# Mutating a nanobody against a Rhodospirillales UPF0102 protein

The target, UPF0102 protein SAMN05421779_104404 from Rhodospirillales: MIETPPTADSKGRRAENVAALTLRFLGWQIEARRFTSGRGSGAGEVDLVARKGPVLAFIEVKARPTTTEALEAVTADQRQRIARAAEGWIAKHPSDAQAQIRFDVIAVPASGRPLHLADAWRPEPEDSAKPRERWRGFAQNT

The starting binder, a 113-residue nanobody: QVQLQESGGGLVQAGGSLRLSCAASGNISTFLLVGWYRQAPGKEREFVAAITISGIAVYADSVKGRFTISRDNAKNTVYLQMNSLKPEDTAVYYCASGSKRYWGQGTQVTVSS

Structure prediction before any mutation:
Amino acid sequence: MIETPPTADSKGRRAENVAALTLRFLGWQIEARRFTSGRGSGAGEVDLVARKGPVLAFIEVKARPTTTEALEAVTADQRQRIARAAEGWIAKHPSDAQAQIRFDVIAVPASGRPLHLADAWRPEPEDSAKPRERWRGFAQNT
Amino acid sequence: QVQLQESGGGLVQAGGSLRLSCAASGNISTFLLVGWYRQAPGKEREFVAAITISGIAVYADSVKGRFTISRDNAKNTVYLQMNSLKPEDTAVYYCASGSKRYWGQGTQVTVSS
């Protein structure tokens, strides 16, 4: 109906809208979009905060054709900012400390379905013995 | 690679205190969130407390004011100080990462009346 005239980072906003719609179709509740916390160089930011069952996911969305490319586009600095956003979220929503906290990436290609890489990265050490094969063209369940 | 190990459980009289420890076999400072959970016989596991890597602590209502979660970077350990213990605090206490991928084996806390 009414279009939003501002276009600051319009490619990223379209990808985020597509990701959010896809997540909702697959049963996720979107708790927040473009969530921020803190100030200055210590600020946290994440594209989406979403819940499904016991999982609370902090999701970065990238307009990329594959999950590999999307994950690579989430820089070390961005991972730090997302982690700070998760800490800020917990401070504001203490009951969510008991959720299964997860960090996801969604790739949104120019054509085709969004690709959800669940548990794409962790601030925790991980067992990296096997490749991650978690995408199916829809958001994955927990 | 990564393991969490609880210690410090035991038998204590009501009103007493215990300190639980959660040590990581990796670098505990890489965990965004470490939490304590407990499970009493015949009951569902419940949240107790959690602490973020930057030191933000959260507590279940049932333990606020009695329990304090902290971390000691020098010992790579997260602690749960439990004061004013009650018989209803009797449970196996587990520590877990925020992702819930890593869990300790549990430590028994028994509070006698």

The site combined a helical stretch of the target (A83 to Q98), strand residues Q100, I101 and F103, and a loop carrying R122, P123, E124 and P125. The nanobody's CDR2 lay along the helical part, CDR3 met the strand and loop, and CDR1 reached between them. Residues are numbered sequentially along each chain, not by an antibody scheme.

All structures here were modeled, so every effect on binding is a prediction rather than a measurement. Each design added nanobody mutations to the baseline, the best design up to that point.

## Design 1: Y102L

Y102, in CDR3, only grazed the target's R122, E124, P125 and D127. With leucine there, the design ranked worse and was dropped. L102 made no lasting contact, suggesting that tyrosine's reach and hydroxyl suited this charged loop better than a shorter hydrocarbon.

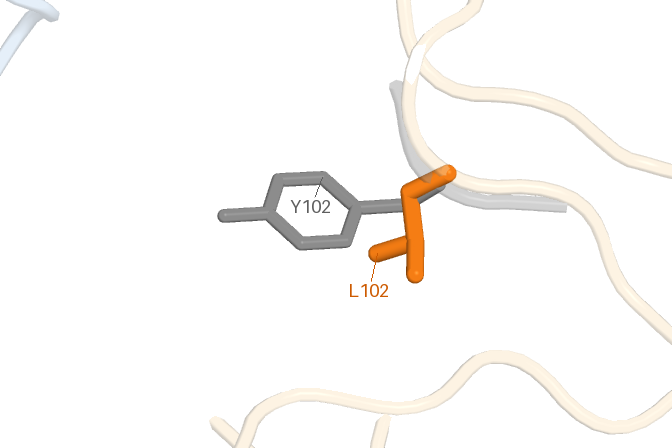
Y102L, with the old side chain gray and the new one orange; target residues, blue in these close-ups, are too distant to appear here. Here and below, any dashes link polar atoms that lie close in one sampled model; the text follows the consensus of the predictions, so the two can differ.

## Design 2: T30S/L33D

In CDR1, T30 brushed the target's P123 to P125, while L33 rested on the target's A97. Predicted binding was far weaker, and the nanobody could not be placed reliably. Putting a charged aspartate against alanine's methyl group is a plausible cause, though T30S may have contributed.

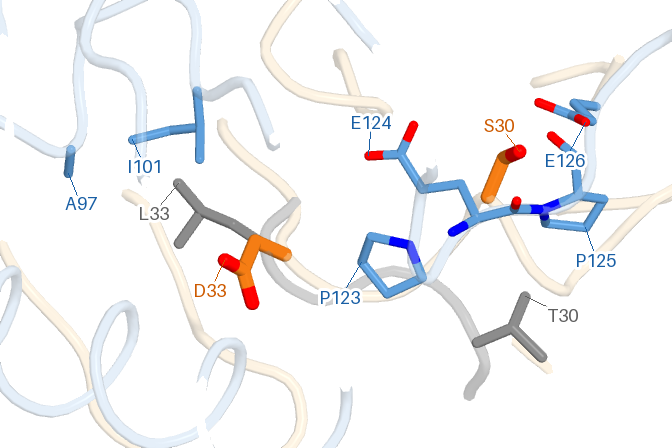
T30S/L33D near target A97, I101 and P123 to E126.

## Design 3: V34I/K100Q

V34, in CDR1, had no persistent target contact. K100, in CDR3, hydrogen-bonded to the backbone of target A99 and lay against target Q100. This design ranked better and became the baseline.

I34 stayed out of the interface. The nanobody's new Q100 kept lysine's contacts and also bonded to the backbone of target Q98. An amide can both donate and accept hydrogen bonds, which may suit exposed backbone, but an internal effect of V34I cannot be excluded.

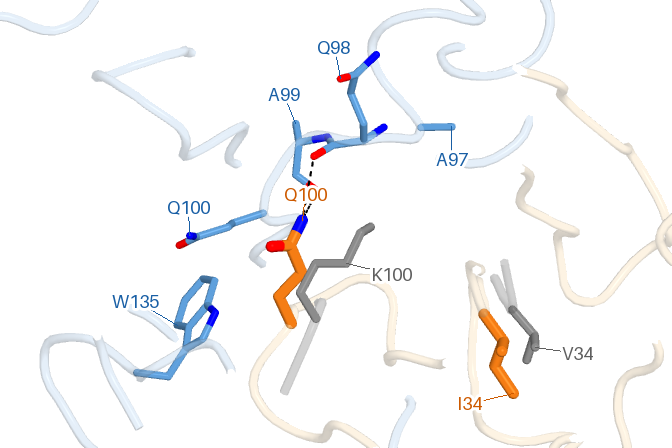
V34I/K100Q with target A97 to Q100 and W135.

## Design 4: F31M/S99V

Both positions faced the target's E124: F31 in CDR1 leaned on it, and S99 in CDR3 hydrogen-bonded to it. The pair gave a much poorer predicted binder.

M31 lost touch with the target, and V99, lacking a hydroxyl, settled against target I101 and P123. The nanobody shifted, breaking the bond from its T52 to target E87 and the backbone bond from its G98 to target I101. Its Q100 also left target Q100. The new nonpolar contacts apparently did not repay those losses.

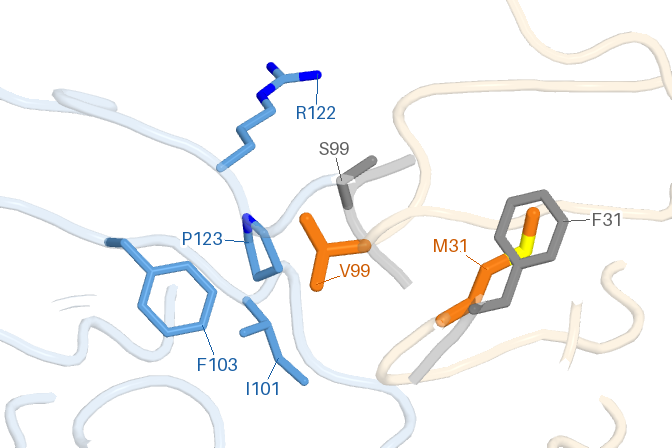
F31M/S99V with target I101, F103, R122 and P123.

## Design 5: T30K/V58I

T30 still skimmed the target's P123 to P125, and V58, in CDR2, sat against target P94 and A97. The design ranked far worse, with no dependable model of the complex. Isoleucine's extra carbon might have crowded the helix, or lysine might have suited the proline-rich loop poorly; the two effects could not be separated.

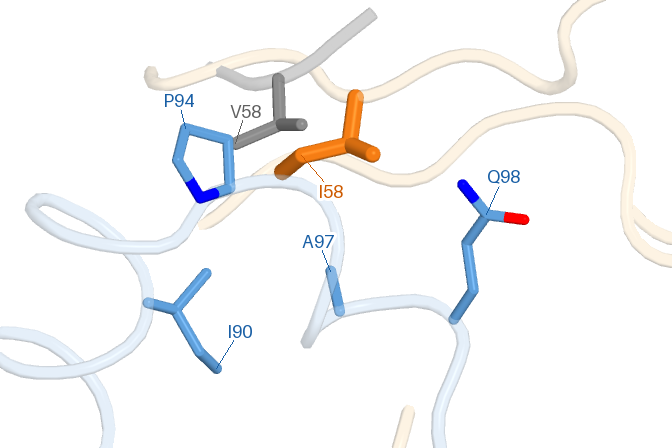
V58I beside target I90, P94, A97 and Q98.

## Design 6: L33W/I56Y

These mutations put aromatic rings in place of L33, which touched target A97, and CDR2's I56, which covered target E87 and A91. The result was expected to be a much weaker binder, and its position on the target was uncertain. Alanines let a partner approach a helix closely, probably leaving too little room for one or both rings.

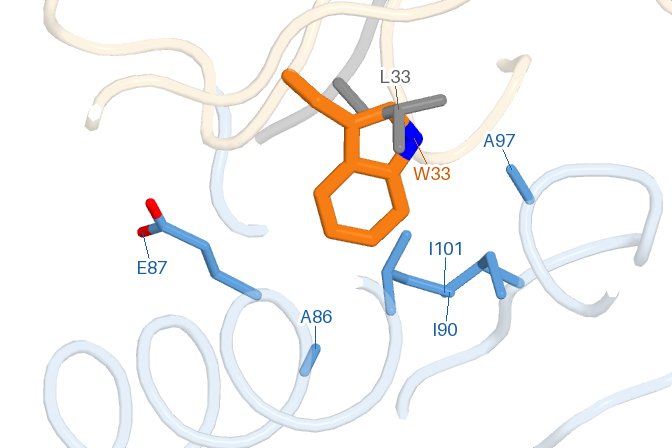
L33W among target A86, E87, I90, A97 and I101.

## Design 7: T52N/I56L

In CDR2, T52 both touched and hydrogen-bonded to target E87, while I56 lay over target E87 and A91. Despite the conservative chemistry, predicted binding was far weaker, and no convincing arrangement emerged. Both mutations removed a branch next to the backbone, so shape may have mattered here as well as polarity.

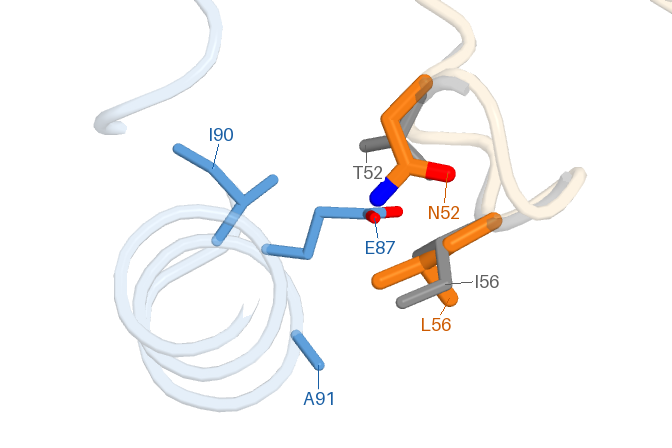
T52N/I56L with target E87, I90 and A91.

## Design 8: I53K

I53, in CDR2, made only glancing contact with target E87. Lysine gave a better predicted binder and joined V34I/K100Q in the baseline.

K53 was just as marginal a contact and formed no salt bridge, so direct interactions did not explain the gain. A positive charge near the glutamate may have helped from a distance, as might replacing an exposed hydrophobic group.

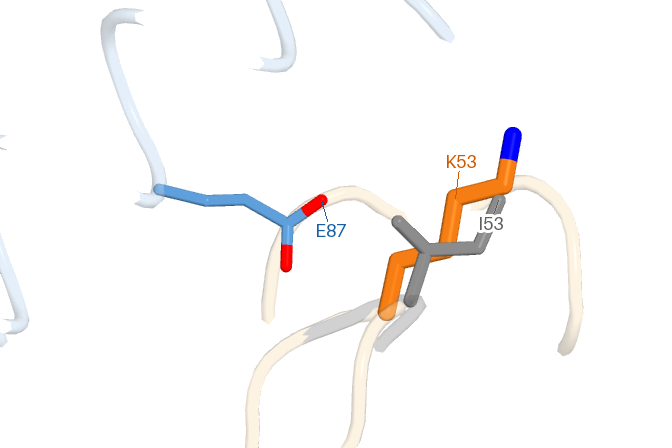
I53K near target E87.

## Design 9: K53I/Q100K

This design reverted two positions, leaving only V34I. K53 had been at the fringe of target E87, and the nanobody's Q100 had bonded to the backbone of target Q98 and A99. The reversion ranked far worse, so the baseline stood.

I53 now pressed against target E87, while K100 kept the bond to target A99 but not to Q98. That supported keeping lysine at 53 and glutamine at 100 together, without showing the share of each.

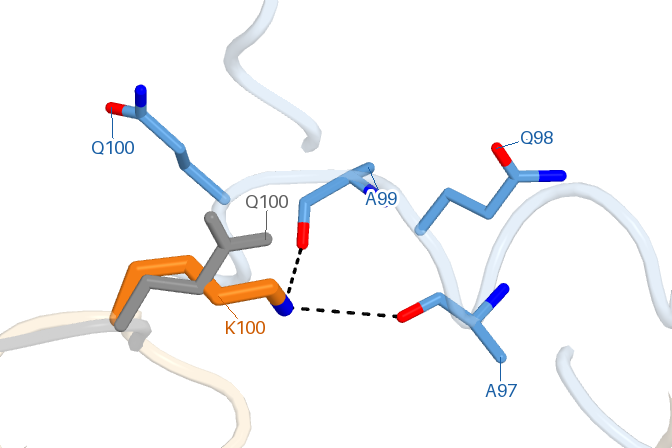
Q100K beside target A97 to Q100.

## Design 10: F31I/S99R

F31 rested on target E124, while S99 in this baseline only brushed target Q100 and I101. Predicted binding was much weaker with the pair.

R99 formed a salt bridge with target D119 but also lay against the like-charged target R122, and I31 made no stable contact. The nanobody's Q100 lost its bond to target Q98 and its contact with target Q100, and V58 traded target A97 for I90. Charge repulsion and the missing aromatic ring could each have outweighed the salt bridge.

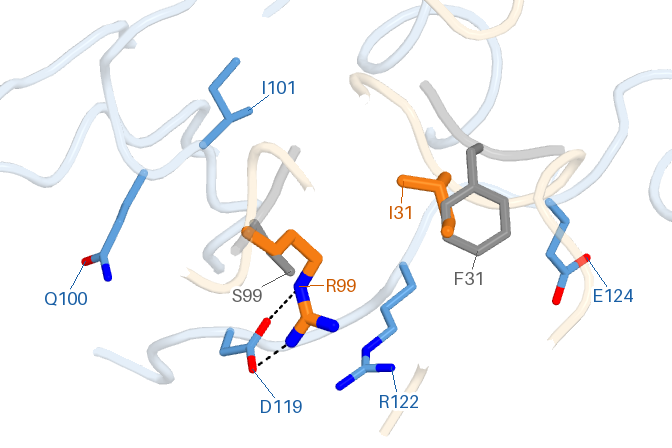
F31I/S99R with target Q100, I101, D119, R122 and E124.

## Design 11: V58N/Y102K

V58 touched target P94 and A97, and Y102 by now hydrogen-bonded to target R122. This design was a far poorer predicted binder, without a trustworthy bound structure. Either mutation could have been responsible: asparagine brought an amide to a nonpolar patch, and lysine put a positive charge near an arginine.

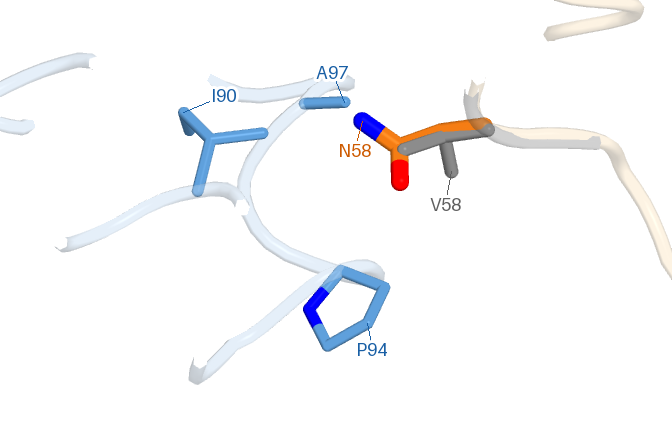
V58N near target I90, P94 and A97.

## Design 12: V58Y

Here V58, the partner of target P94 and A97, was changed alone. The design ranked worse and was not kept.

Y58 retained those contacts, reached target I90 and hydrogen-bonded to the backbone of target A91. The added contacts did not account for the decline, though fitting a large ring against the helix may have carried a cost.

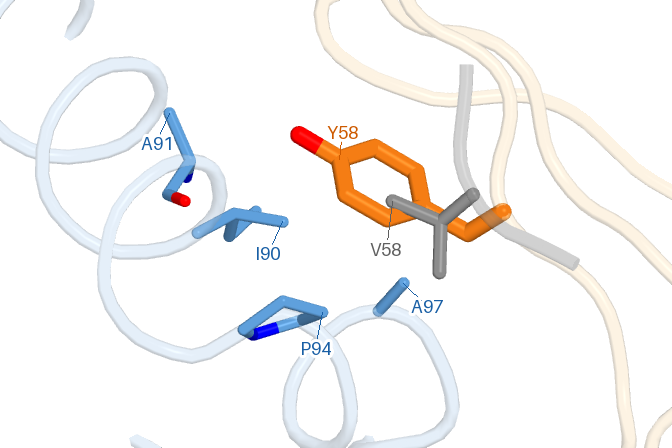
V58Y with target I90, A91, P94 and A97.

## Design 13: S54Y/Q100Y

S54, in CDR2, bonded to target E87 through both backbone and side chain, and the nanobody's Q100 bonded to the backbone of target Q98 and A99. With tyrosine at both, a much weaker binder was expected, and the complex could not be modeled with confidence. Tyrosine's hydroxyl sits at the far end of a rigid ring, probably misplaced for these bonds.

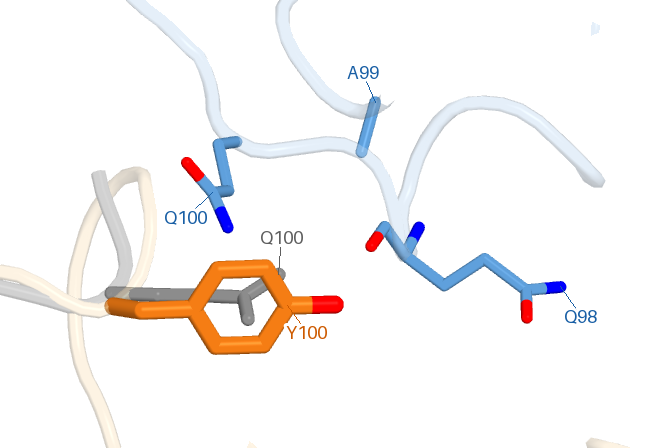
Q100Y beside target Q98, A99 and Q100.

## Design 14: S99Y

S99 lay lightly against target Q100 and I101. Tyrosine alone at this position ranked far worse.

Y99 contacted target I101, F103, P123 and E124, with a backbone bond to E124, but the nanobody moved. Its I56 gained target P94, V58 gained target Q98, and S97 bonded to target E124. Meanwhile, T52 let go of target E87, and S54 lost its backbone bond to it. The ring seemed to win local contacts at the expense of CDR2's grip.

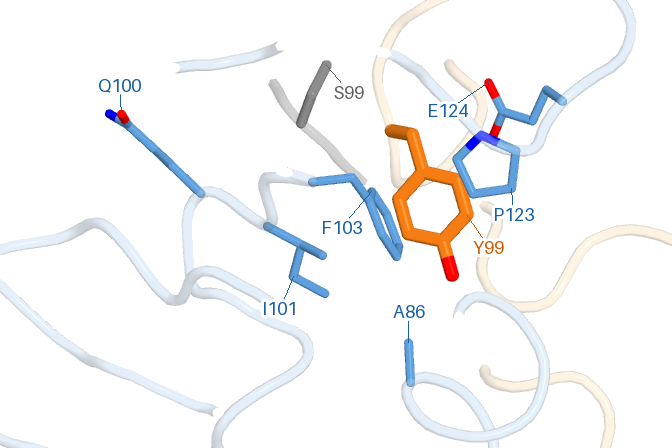
S99Y among target A86, Q100, I101, F103, P123 and E124.

## Design 15: V58Y/S99V

Two earlier mutations were combined, replacing V58 against target P94 and A97, and S99 at the edge of target Q100 and I101. Predicted binding was far weaker, and no reliable placement was found. V58Y alone had been less damaging, which implicated S99V, at least in this combination. Like arginine and tyrosine, valine may have been too bulky for serine's place.

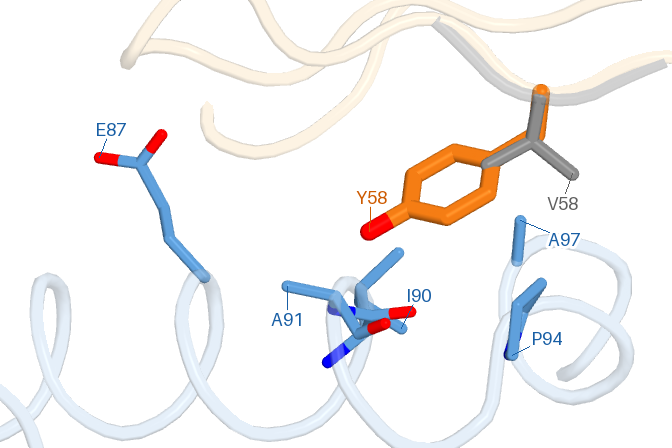
V58Y with target E87, I90, A91, P94 and A97.

## Design 16: T30L/S54T

T30 now rested on target P125, and S54 held target E87 through backbone and side-chain hydrogen bonds. The design was expected to be a stronger binder and became the baseline.

T54 kept those bonds and added nonpolar contact with target E87, while L30 stayed on target P125. The nanobody's F31 also reached P125, and its L32 left target A86 but gained side-chain contact and a backbone hydrogen bond with target P123. Leucine plausibly suited the proline ring, and threonine added a methyl without surrendering the hydroxyl, but neither was tested alone.

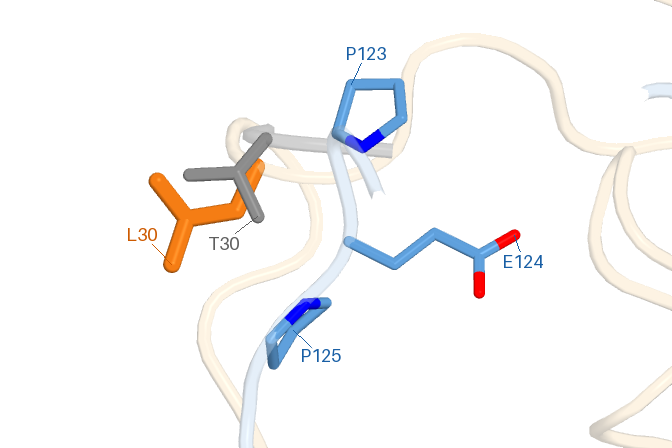
T30L beside target P123, E124 and P125.

## Design 17: A50M

A50, in CDR2, made only faint contact with target A97. Methionine ranked far worse, left the bound arrangement in doubt and was discarded. The gap beside A97, which the nanobody's L33 and F47 already touched, was probably too small for a long side chain.

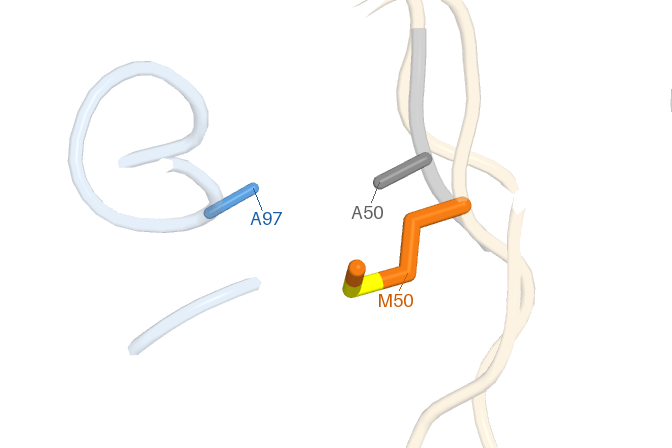
A50M near target A97.

## What the predictions favor

The best design was design 16, carrying T30L/V34I/I53K/S54T/K100Q. It ranked far better than the start, and its interface was modeled with confidence.

Its sequence: QVQLQESGGGLVQAGGSLRLSCAASGNISLFLLIGWYRQAPGKEREFVAAITKTGIAVYADSVKGRFTISRDNAKNTVYLQMNSLKPEDTAVYYCASGSQRYWGQGTQVTVSS

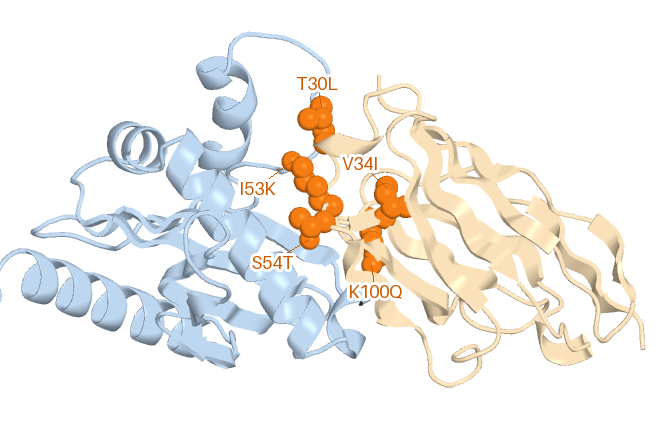
The final complex, with the target pale blue, the nanobody pale orange and its mutated side chains as orange spheres.

At target E87, the predictions favored small hydroxyl-bearing side chains at nanobody positions 52 and 54, with lysine at 53. The surrounding helical surface was matched by the nanobody's hydrophobic L32, L33, F47, I56 and V58, with a small alanine at 50.

Along the target's Q98 to I101, the preferred design offered backbone pairing from G98 and an amide at 100. At the target's P123 to P125, it used the nonpolar L30, F31 and L32, with S97 and S99 bonding to target E124 and Y102 resting against it. The nanobody's R101 formed a salt bridge with target D119, although it also sat near target R122.

The predictions argued against extra bulk at 50, 58 and 99, and against leucine at 102. Paired mutations also cast doubt on charged or polar groups facing the nonpolar helical patch, large rings at 33, 54, 56 or 100, and losing F31. Above all, they favored keeping the hydrogen bonds to target E87 and the Q98 to I101 backbone, since designs that traded these for new contacts ranked far worse.